Changes to a minibinder against an ASCH domain-containing protein

The starting design was a helical minibinder of 80 residues, set against an ASCH domain-containing protein from Bacillota. All structures and binding outcomes here were predicted by computation, and none was measured.

Target sequence: MINVAEIITDPDFCQPYILYRKTTVFVGGRPKSSEKAIPRNGVIVAANTKDLLQVPEGDRAKGIIAVYDTEPLLVTNEAGISDEIEWREERYRLFQIWPYKDYGYYKALGERMVGD

Starting binder sequence: GLEALRRFLRKYPRKMRRLFAARVIEALVEAEENDEDFGDGESVYEAVLSAAGDEEALEEFLDNLDPRQMVALFLELMSR

Here is the predicted structure of the unmutated complex.
Amino acid sequence: MINVAEIITDPDFCQPYILYRKTTVFVGGRPKSSEKAIPRNGVIVAANTKDLLQVPEGDRAKGIIAVYDTEPLLVTNEAGISDEIEWREERYRLFQIWPYKDYGYYKALGERMVGD
Amino acid sequence: GLEALRRFLRKYPRKMRRLFAARVIEALVEAEENDEDFGDGESVYEAVLSAAGDEEALEEFLDNLDPRQMVALFLELMSR
């Protein structure tokens, strides 16, 4: 059985990127969004045709990427809000995750953040 | 193995190597879920070589390869 994690971690295929993990902190009793910059290595490409079918046609022009990483990637849940990543000087918010843990990796789709 | 794959892919820009990696990862997962026979990788390999002179043509070719063919190509490259 081929281990896809070995492909994802291979220096010829992966690239460094910054993951921004969002958290809520309280300042003076008010909730405030904060983020932690986490260095990561993964495979990042423009989303392919199959991935784009999951995105409303009008939103596809924003730019959609696919991210493959051996470490967890998060979208909005009870523990926190969606991760963001920086790729080619743009910030992308993750909106879909496939936790392929049995295969040793996570896949995510991210959409380019407009106006930030 | 991976060394043979690296030798083949180092002929291409990093963008192409990452695209190849993404497509292989997707195809490997899909193939295991469907338990498919992958067929003749040599034929797909020869098609890749025919497209290799034009980066955009190669990118389009790889983007349109079905998962079974993609795994066959990957295994062929791994065996060289």
């Amino acid at each position: 059985m081929i281990n896809v994690a070995e492909i994802i971690t291979d220096p010829d295929f992966c690239q460094p990127y910054i993951l921004y993990r969002k958290t809520t902190v309280f300042v003076g009793g008010r909730p405030k969004s904060s983020e932690k910059a986490i260095p990561r290595n993964g495979v990042i490409v423009a989303a392919n045709t199959k991935d784009l079918l999951q995105v409303p046609e009008g939103d596809r022009a924003k730019g959609i990427i696919a991210v493959y990483d051996t470490e967890p990637l998060l979208v909005t849940n009870e523990a926190g809000i969606s991760d963001e990543i920086e790729w080619r000087e743009e910030r992308y918010r993750l909106f879909q995750i496939w936790p392929y843990k049995d295969y040793g990796y996570y896949k995510a789709l991210g959409e380019r953040m407009v106006g930030d | 193995g991976l060394e043979a794959l690296r030798r083949f892919l180092r002929k291409y820009p990093r963008k192409m190597r990452r695209l190849f990696a993404a497509r292989v990862i997707e195809a490997l997962v899909e193939a295991e879920e469907n338990d498919e026979d992958f067929g003749d990788g040599e034929s797909v390999y020869e098609a890749v070589l025919s497209a290799a002179g034009d980066e955009e043509a190669l990118e389009e070719f790889l983007d349109n390869l079905d998962p079974r063919q993609m795994v066959a190509l990957f295994l062929e490259l791994m065996s060289r």

The binder's second helix made most of the interface. Its Ala21, Ala22, Ile25, Leu28 and Val29 lay on a target surface rich in aliphatic and aromatic side chains. Arginines from the first two helices paired with target Asp10 and Asp12, in a loop that also held Phe13, and binder Phe74 reached in from helix 5. Each candidate was built on the best design so far, called the reference, and compared with it.

1. L5Y+R17H changed binder Leu5 in helix 1 and Arg17 in helix 2. Both touched target Phe13, and the arginine formed a salt bridge with target Asp12. What followed for predicted binding was no net effect. Both new residues still met Phe13, and His17 hydrogen-bonded to the Asp12 backbone, which may have offset the lost bridge.

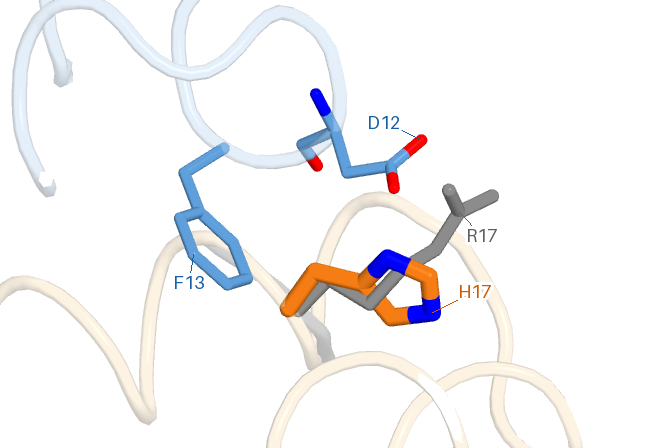
R17H beside target Asp12 and Phe13, with the old side chain in gray, the new one in orange and target residues in blue. Only one of the repeated predictions is pictured each time, with dashes for its possible hydrogen bonds; the text counts only contacts that most of the models share.

2. R23W+E30D altered helix 2, where binder Arg23 grazed target Asn48 and binder Glu30 paired with target Lys50. By the model's reckoning, the candidate was as good a binder as the reference. Neither new residue held a lasting contact, suggesting that the Lys50 salt bridge contributed little.

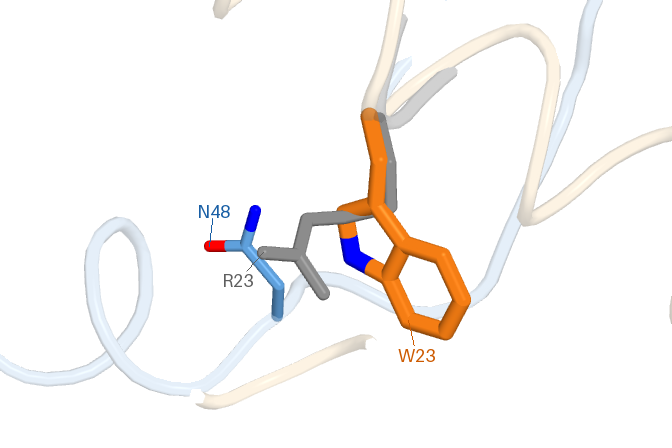
R23W near target Asn48.

3. R6Y+A21Y+F74R replaced binder Arg6, which bridged to target Asp10 and Asp12, binder Ala21, which lay against target Phe13 and Val43, and binder Phe74, which covered target Ile2 and Ile7. The prediction pointed to a large setback. The binder could not be placed reliably, so no new contacts could be read. Lost charge pairing, crowding at position 21 and a charge facing hydrophobic residues were all possible causes.

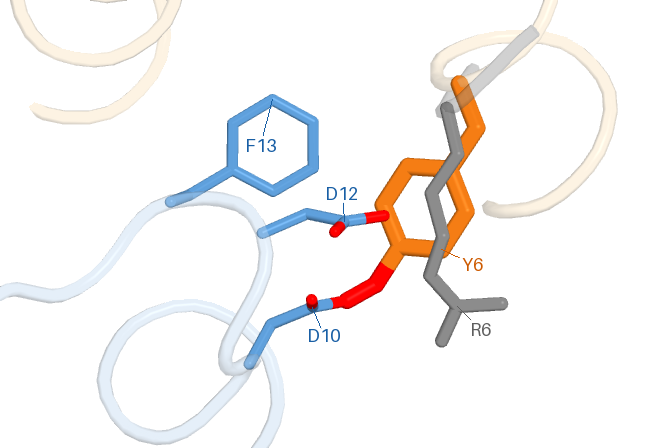
R6Y with target Asp10, Asp12 and Phe13.

4. R6Y+A22P combined the same arginine change with one at binder Ala22, which rested on target Val45 and Tyr68. In the model, the candidate seemed to bind far less strongly than the reference, and its placement was uncertain. Proline within helix 2 may have disrupted backbone hydrogen bonding, though its effect could not be separated from the loss of Arg6.

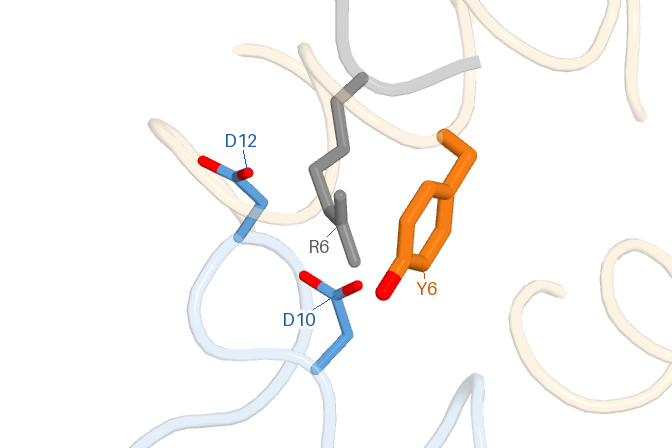
R6Y near target Asp10 and Asp12, with the candidate laid onto the earlier design's pose.

5. L9A+L75E changed binder Leu9, in contact with target Phe13, and binder Leu75, which only brushed target Ile2. Relative to the reference, the computed interaction was neither stronger nor weaker. Ala9 still reached Phe13 and Glu75 found no stable partner, so neither leucine appeared essential.

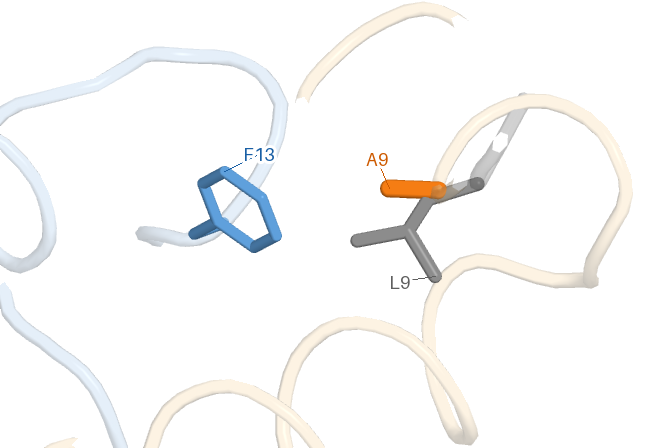
L9A beside target Phe13.

6. E30H+D63S replaced binder Glu30, the partner of target Lys50, and binder Asp63 in helix 4, just within reach of target Asn48. With these changes in the binder, predicted affinity held. Neither new side chain engaged the target, again suggesting that the Lys50 bridge was dispensable.

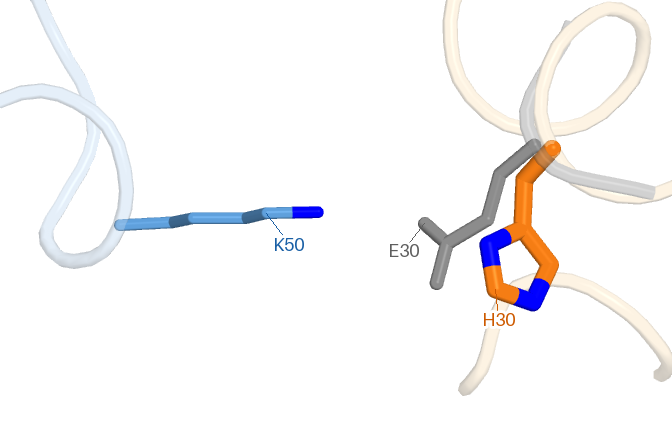
E30H near target Lys50.

7. G1S+E26D changed binder Gly1, which had no regular target contact, and binder Glu26, which hydrogen-bonded to target Tyr68 and paired with target Lys107 while lying near the like charge of target Asp51. What followed for predicted binding was enhancement, and the candidate became the reference. Asp26 kept the same contacts. Binder Asp63 gained a hydrogen bond to target Thr49, while binder Arg6 lost its bridge to target Asp12. The shorter acid may have fitted better, but the contacts did not clearly explain the gain.

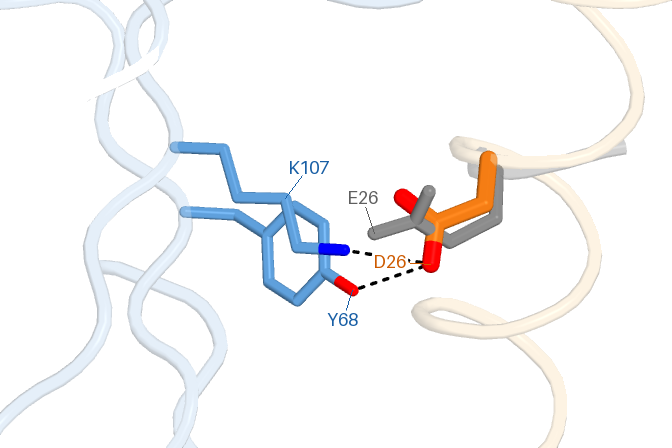
E26D with target Tyr68 and Lys107.

8. R18P+L77I replaced binder Arg18, early in helix 2, which touched target Phe13 and hydrogen-bonded to target Gln15, and binder Leu77, which lay off the interface. By the model's reckoning, this was a stronger binder than the reference, and both changes were carried forward. Pro18 rested on Gln15, binder Leu2 met target Asp10, and binder Arg6 reached Phe13 and regained its bridge to target Asp12. Helix 1 may have settled more favorably on the acidic loop, although binder Arg10 lost its own Asp12 bridge.

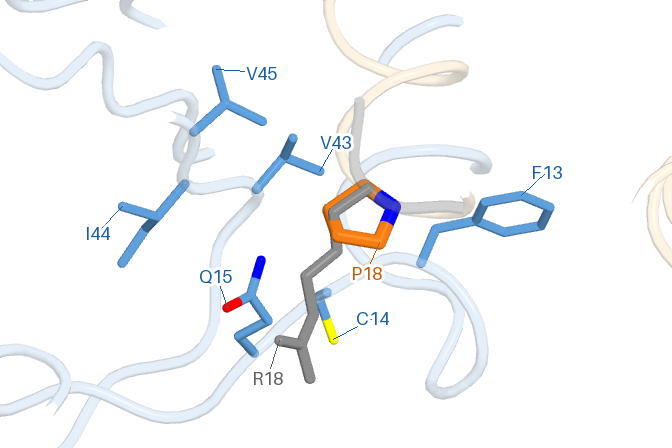
R18P among target Phe13, Cys14, Gln15, Val43, Ile44 and Val45.

9. F38Y+V44I altered binder Phe38 in a loop and binder Val44 in helix 3, neither in steady contact with the target. The modelled candidate seemed to bind about as strongly as the reference. Both new residues stayed off the interface, which probably explained why these conservative changes mattered little.

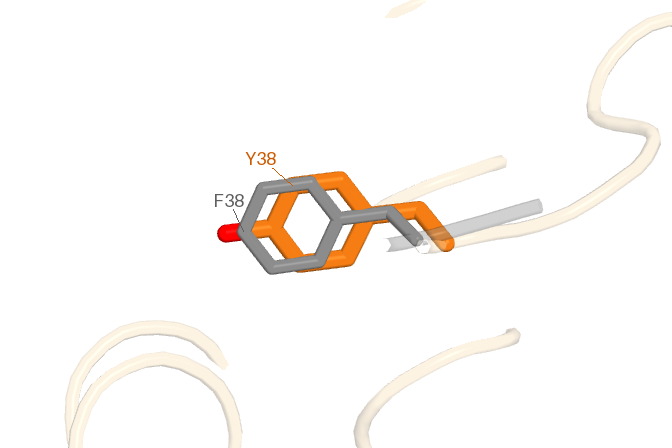
F38Y, with no target residue close enough to be drawn.

10. R17K+V24L changed binder Arg17, which lay on target Phe13 and bridged to target Asp12, and binder Val24, which skimmed target Ile7. Relative to the reference, the predicted interaction was essentially unchanged. Lys17 touched both neighbors without the salt bridge, and Leu24 packed against Ile7. Added hydrophobic contact may have balanced weaker charge pairing.

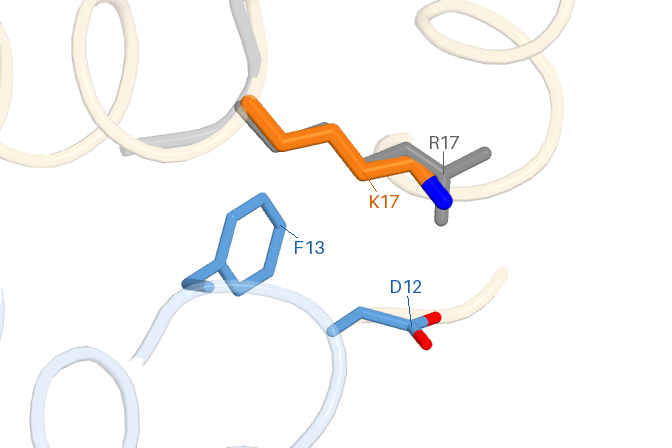
R17K beside target Asp12 and Phe13.

11. R14H+L19K altered helix 2 at binder Arg14, which in this reference bridged to target Asp12, and binder Leu19, at the edge of target Val45. With these changes, predicted affinity fell sharply. His14 made no lasting contact, Lys19 remained marginal, and the binder shifted, also losing its Arg6 bridge to Asp12. A weaker hold on the acidic loop was a plausible cause, as was a new charge beside a hydrophobic residue.

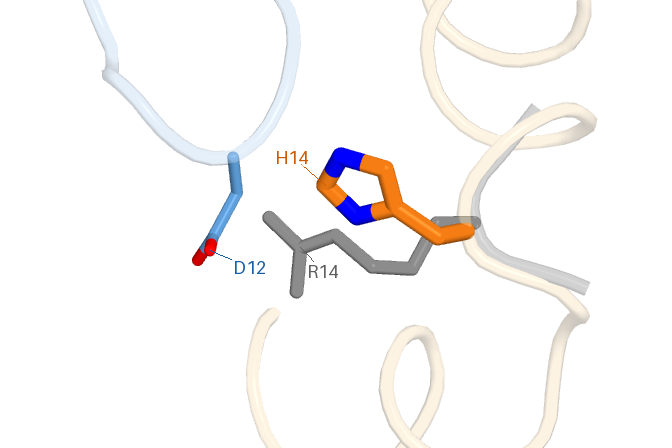
R14H near target Asp12.

12. R6K+I25L replaced binder Arg6, paired with target Asp10 and Asp12, and binder Ile25, seated among target Val4, Ile8, Tyr68 and Tyr105. No net effect on computed binding followed. Lys6 kept the salt bridges, and Leu25 kept the packing while adding a backbone hydrogen bond to Tyr105. Preserving charge at one site and aliphatic bulk at the other appeared sufficient.

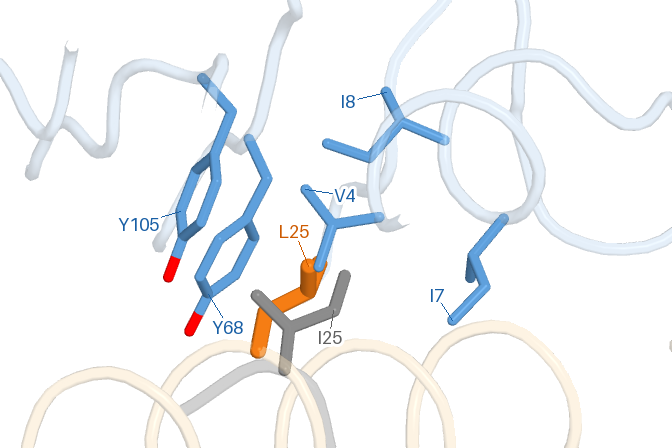
I25L among target Val4, Ile7, Ile8, Tyr68 and Tyr105.

13. R17V+A21W changed binder Arg17, on target Asp12 and Phe13, and binder Ala21, on target Phe13 and Val43. The model judged the candidate a far weaker binder than the reference. Val17 kept only Phe13, and Trp21 added target Ile7, but binder Leu2 lost target Glu6 and Asp10, and binder Arg14 lost its Asp12 bridge. Since the Arg17 bridge had been given up before without harm, crowding by tryptophan was the likelier cause, though it was not isolated.

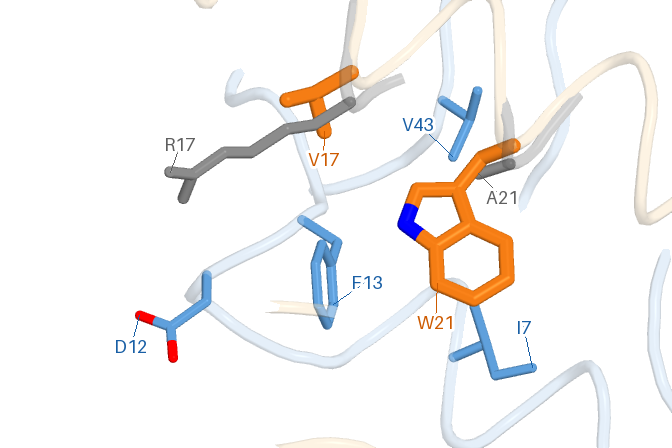
R17V+A21W with target Ile7, Asp12, Phe13 and Val43.

14. R14E+A21I+I25W replaced binder Arg14, a partner of target Asp12, together with binder Ala21 and Ile25 on the central hydrophobic surface. By prediction, this was likely a major setback. Glu14 made no steady contact, Ile21 traded target Val43 for Ile7, and Trp25 kept the isoleucine's neighbors and gained a backbone hydrogen bond to target Tyr105. Charge reversal near the acidic loop and extra bulk in the center could each have contributed.

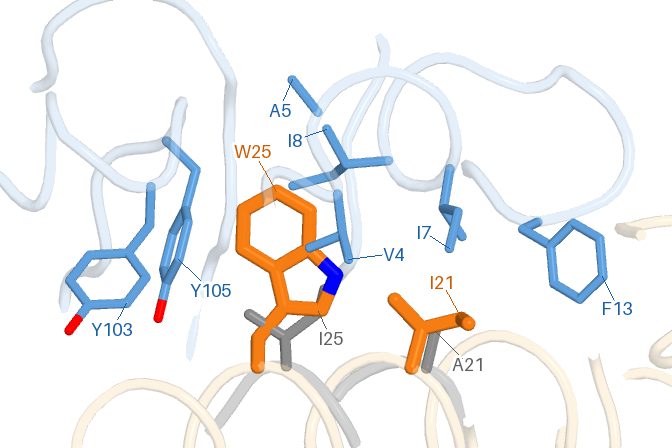
A21I+I25W among target Val4, Ala5, Ile7, Ile8, Phe13, Tyr103 and Tyr105.

15. L5E+R6M+L65M changed binder Leu5, on target Phe13, binder Arg6, bridged to target Asp10 and Asp12, and binder Leu65, in a loop off the interface. Relative to the reference, the modelled interaction was much weaker. Glu5 sat near the like charge of Asp10, Met6 merely grazed Asp12, and Met65 stayed unengaged. Repulsion had probably replaced attraction along helix 1.

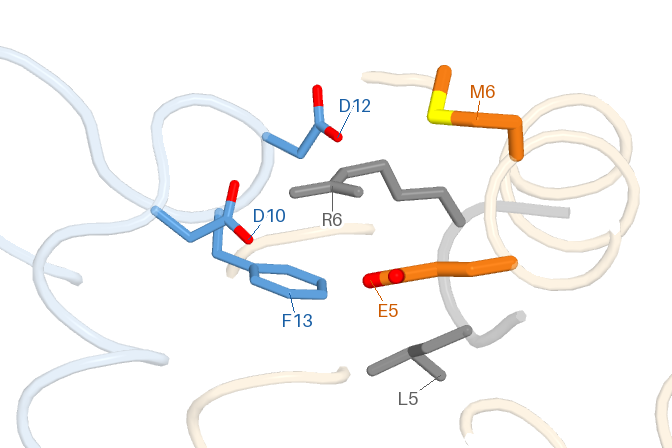
L5E+R6M with target Asp10, Asp12 and Phe13.

16. R6E+F74D replaced binder Arg6, at target Asp10, Asp12 and Phe13, and binder Phe74, on target Ile2 and Ile7. With these changes in place, computed affinity dropped steeply. Glu6 of the binder lay close to target Glu6 and Asp10, and Asp74 lost the hydrophobic contacts. Binder Arg10 took over the aspartate bridges, apparently too little to offset the repulsion and lost packing.

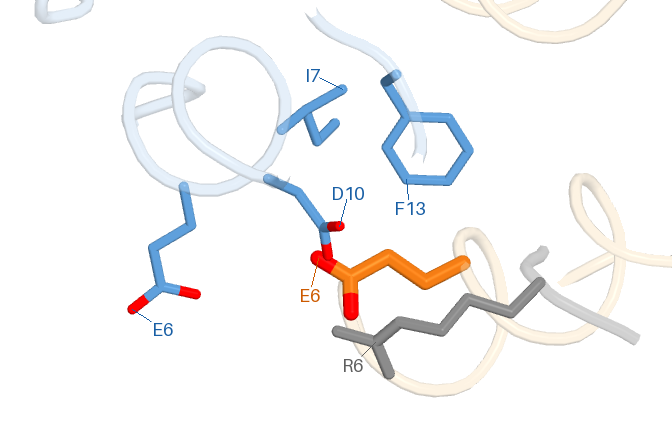
R6E near target Glu6, Ile7, Asp10 and Phe13, with the old binder laid onto the new pose.

17. L2H+P18V changed binder Leu2, which lay against target Glu6 and Asp10, and binder Pro18, on target Gln15. What followed for predicted binding was severe impairment. His2 scarcely reached Glu6, while Val18 touched target Phe13 and Gln15. Binder Arg14 exchanged its bridge to target Asp12 for hydrogen bonds to the backbone of target Pro11 and Cys14. Losing either the leucine's packing or the proline's rigidity may have unsettled this end of the interface.

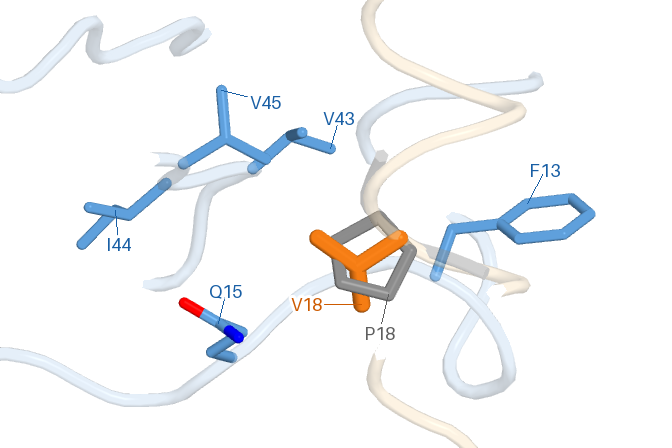
P18V among target Phe13, Gln15, Val43, Ile44 and Val45.

18. A4P+E32D+D37E changed binder Glu32 in helix 2, which leaned on target Tyr103, along with binder Ala4 in helix 1 and binder Asp37 in a loop, neither in regular target contact. By the model's reckoning, the candidate was a stronger binder, and it became the reference. Asp32 added a hydrogen bond to Tyr103, while Pro4 and Glu37 stayed off the target. Binder Leu2 gained target Ile7 and Phe13, and binder Ile25 regained Ile7. The new bond or this repacking could have accounted for the gain.

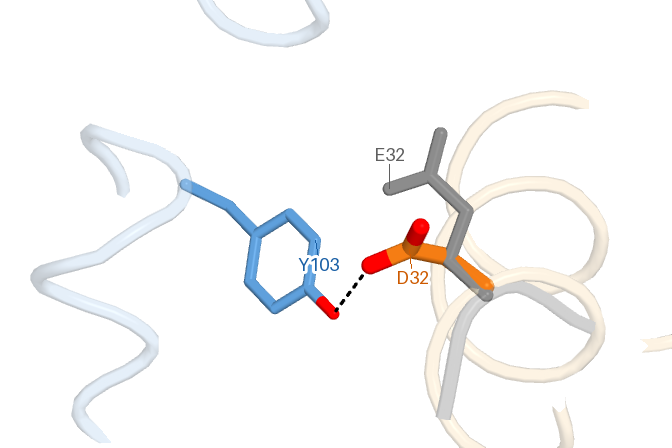
E32D beside target Tyr103.

Candidate 18 was the best design overall, carrying G1S+A4P+R18P+E26D+E32D+D37E+L77I. It was predicted to bind far better than the starting design, and its interface was modelled with confidence.

Final binder sequence: SLEPLRRFLRKYPRKMRPLFAARVIDALVEADENDEEFGDGESVYEAVLSAAGDEEALEEFLDNLDPRQMVALFLEIMSR

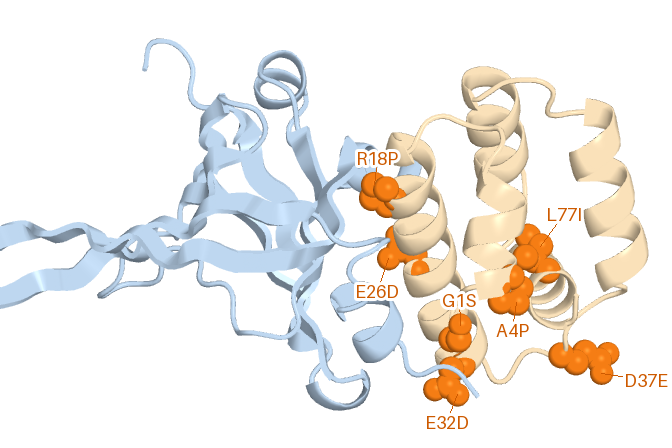
The final complex, with the target in pale blue, the binder in pale orange and the side chains that differ from the start as orange spheres.

The predictions favored a helix that fitted closely on the target's hydrophobic surface. That meant alanines at binder positions 21 and 22, isoleucine or leucine at 25, and Leu28 and Val29 extending the contact toward target Val4, Tyr100, Tyr103 and Tyr105. Binder Leu2, Leu5 and Phe74 added nonpolar cover around target Ile2, Ile7 and Phe13. At the target's acidic loop, the predictions favored positive charge, with arginine or lysine at binder position 6 and arginine retained at 14, whereas position 17 also accepted histidine or lysine. The gains came with binder Pro18 against target Gln15, binder Asp26 against target Tyr68 and Lys107, and binder Asp32 against target Tyr103, although none was tested alone. Binder positions 9, 23 and 30 tolerated change. The features to avoid, each seen only alongside other changes, were larger side chains at binder position 21, proline at 22, tryptophan at 25, charge at 74, replacing Leu2 and Pro18 together, and lost positive or added negative charge facing target Asp10 and Asp12.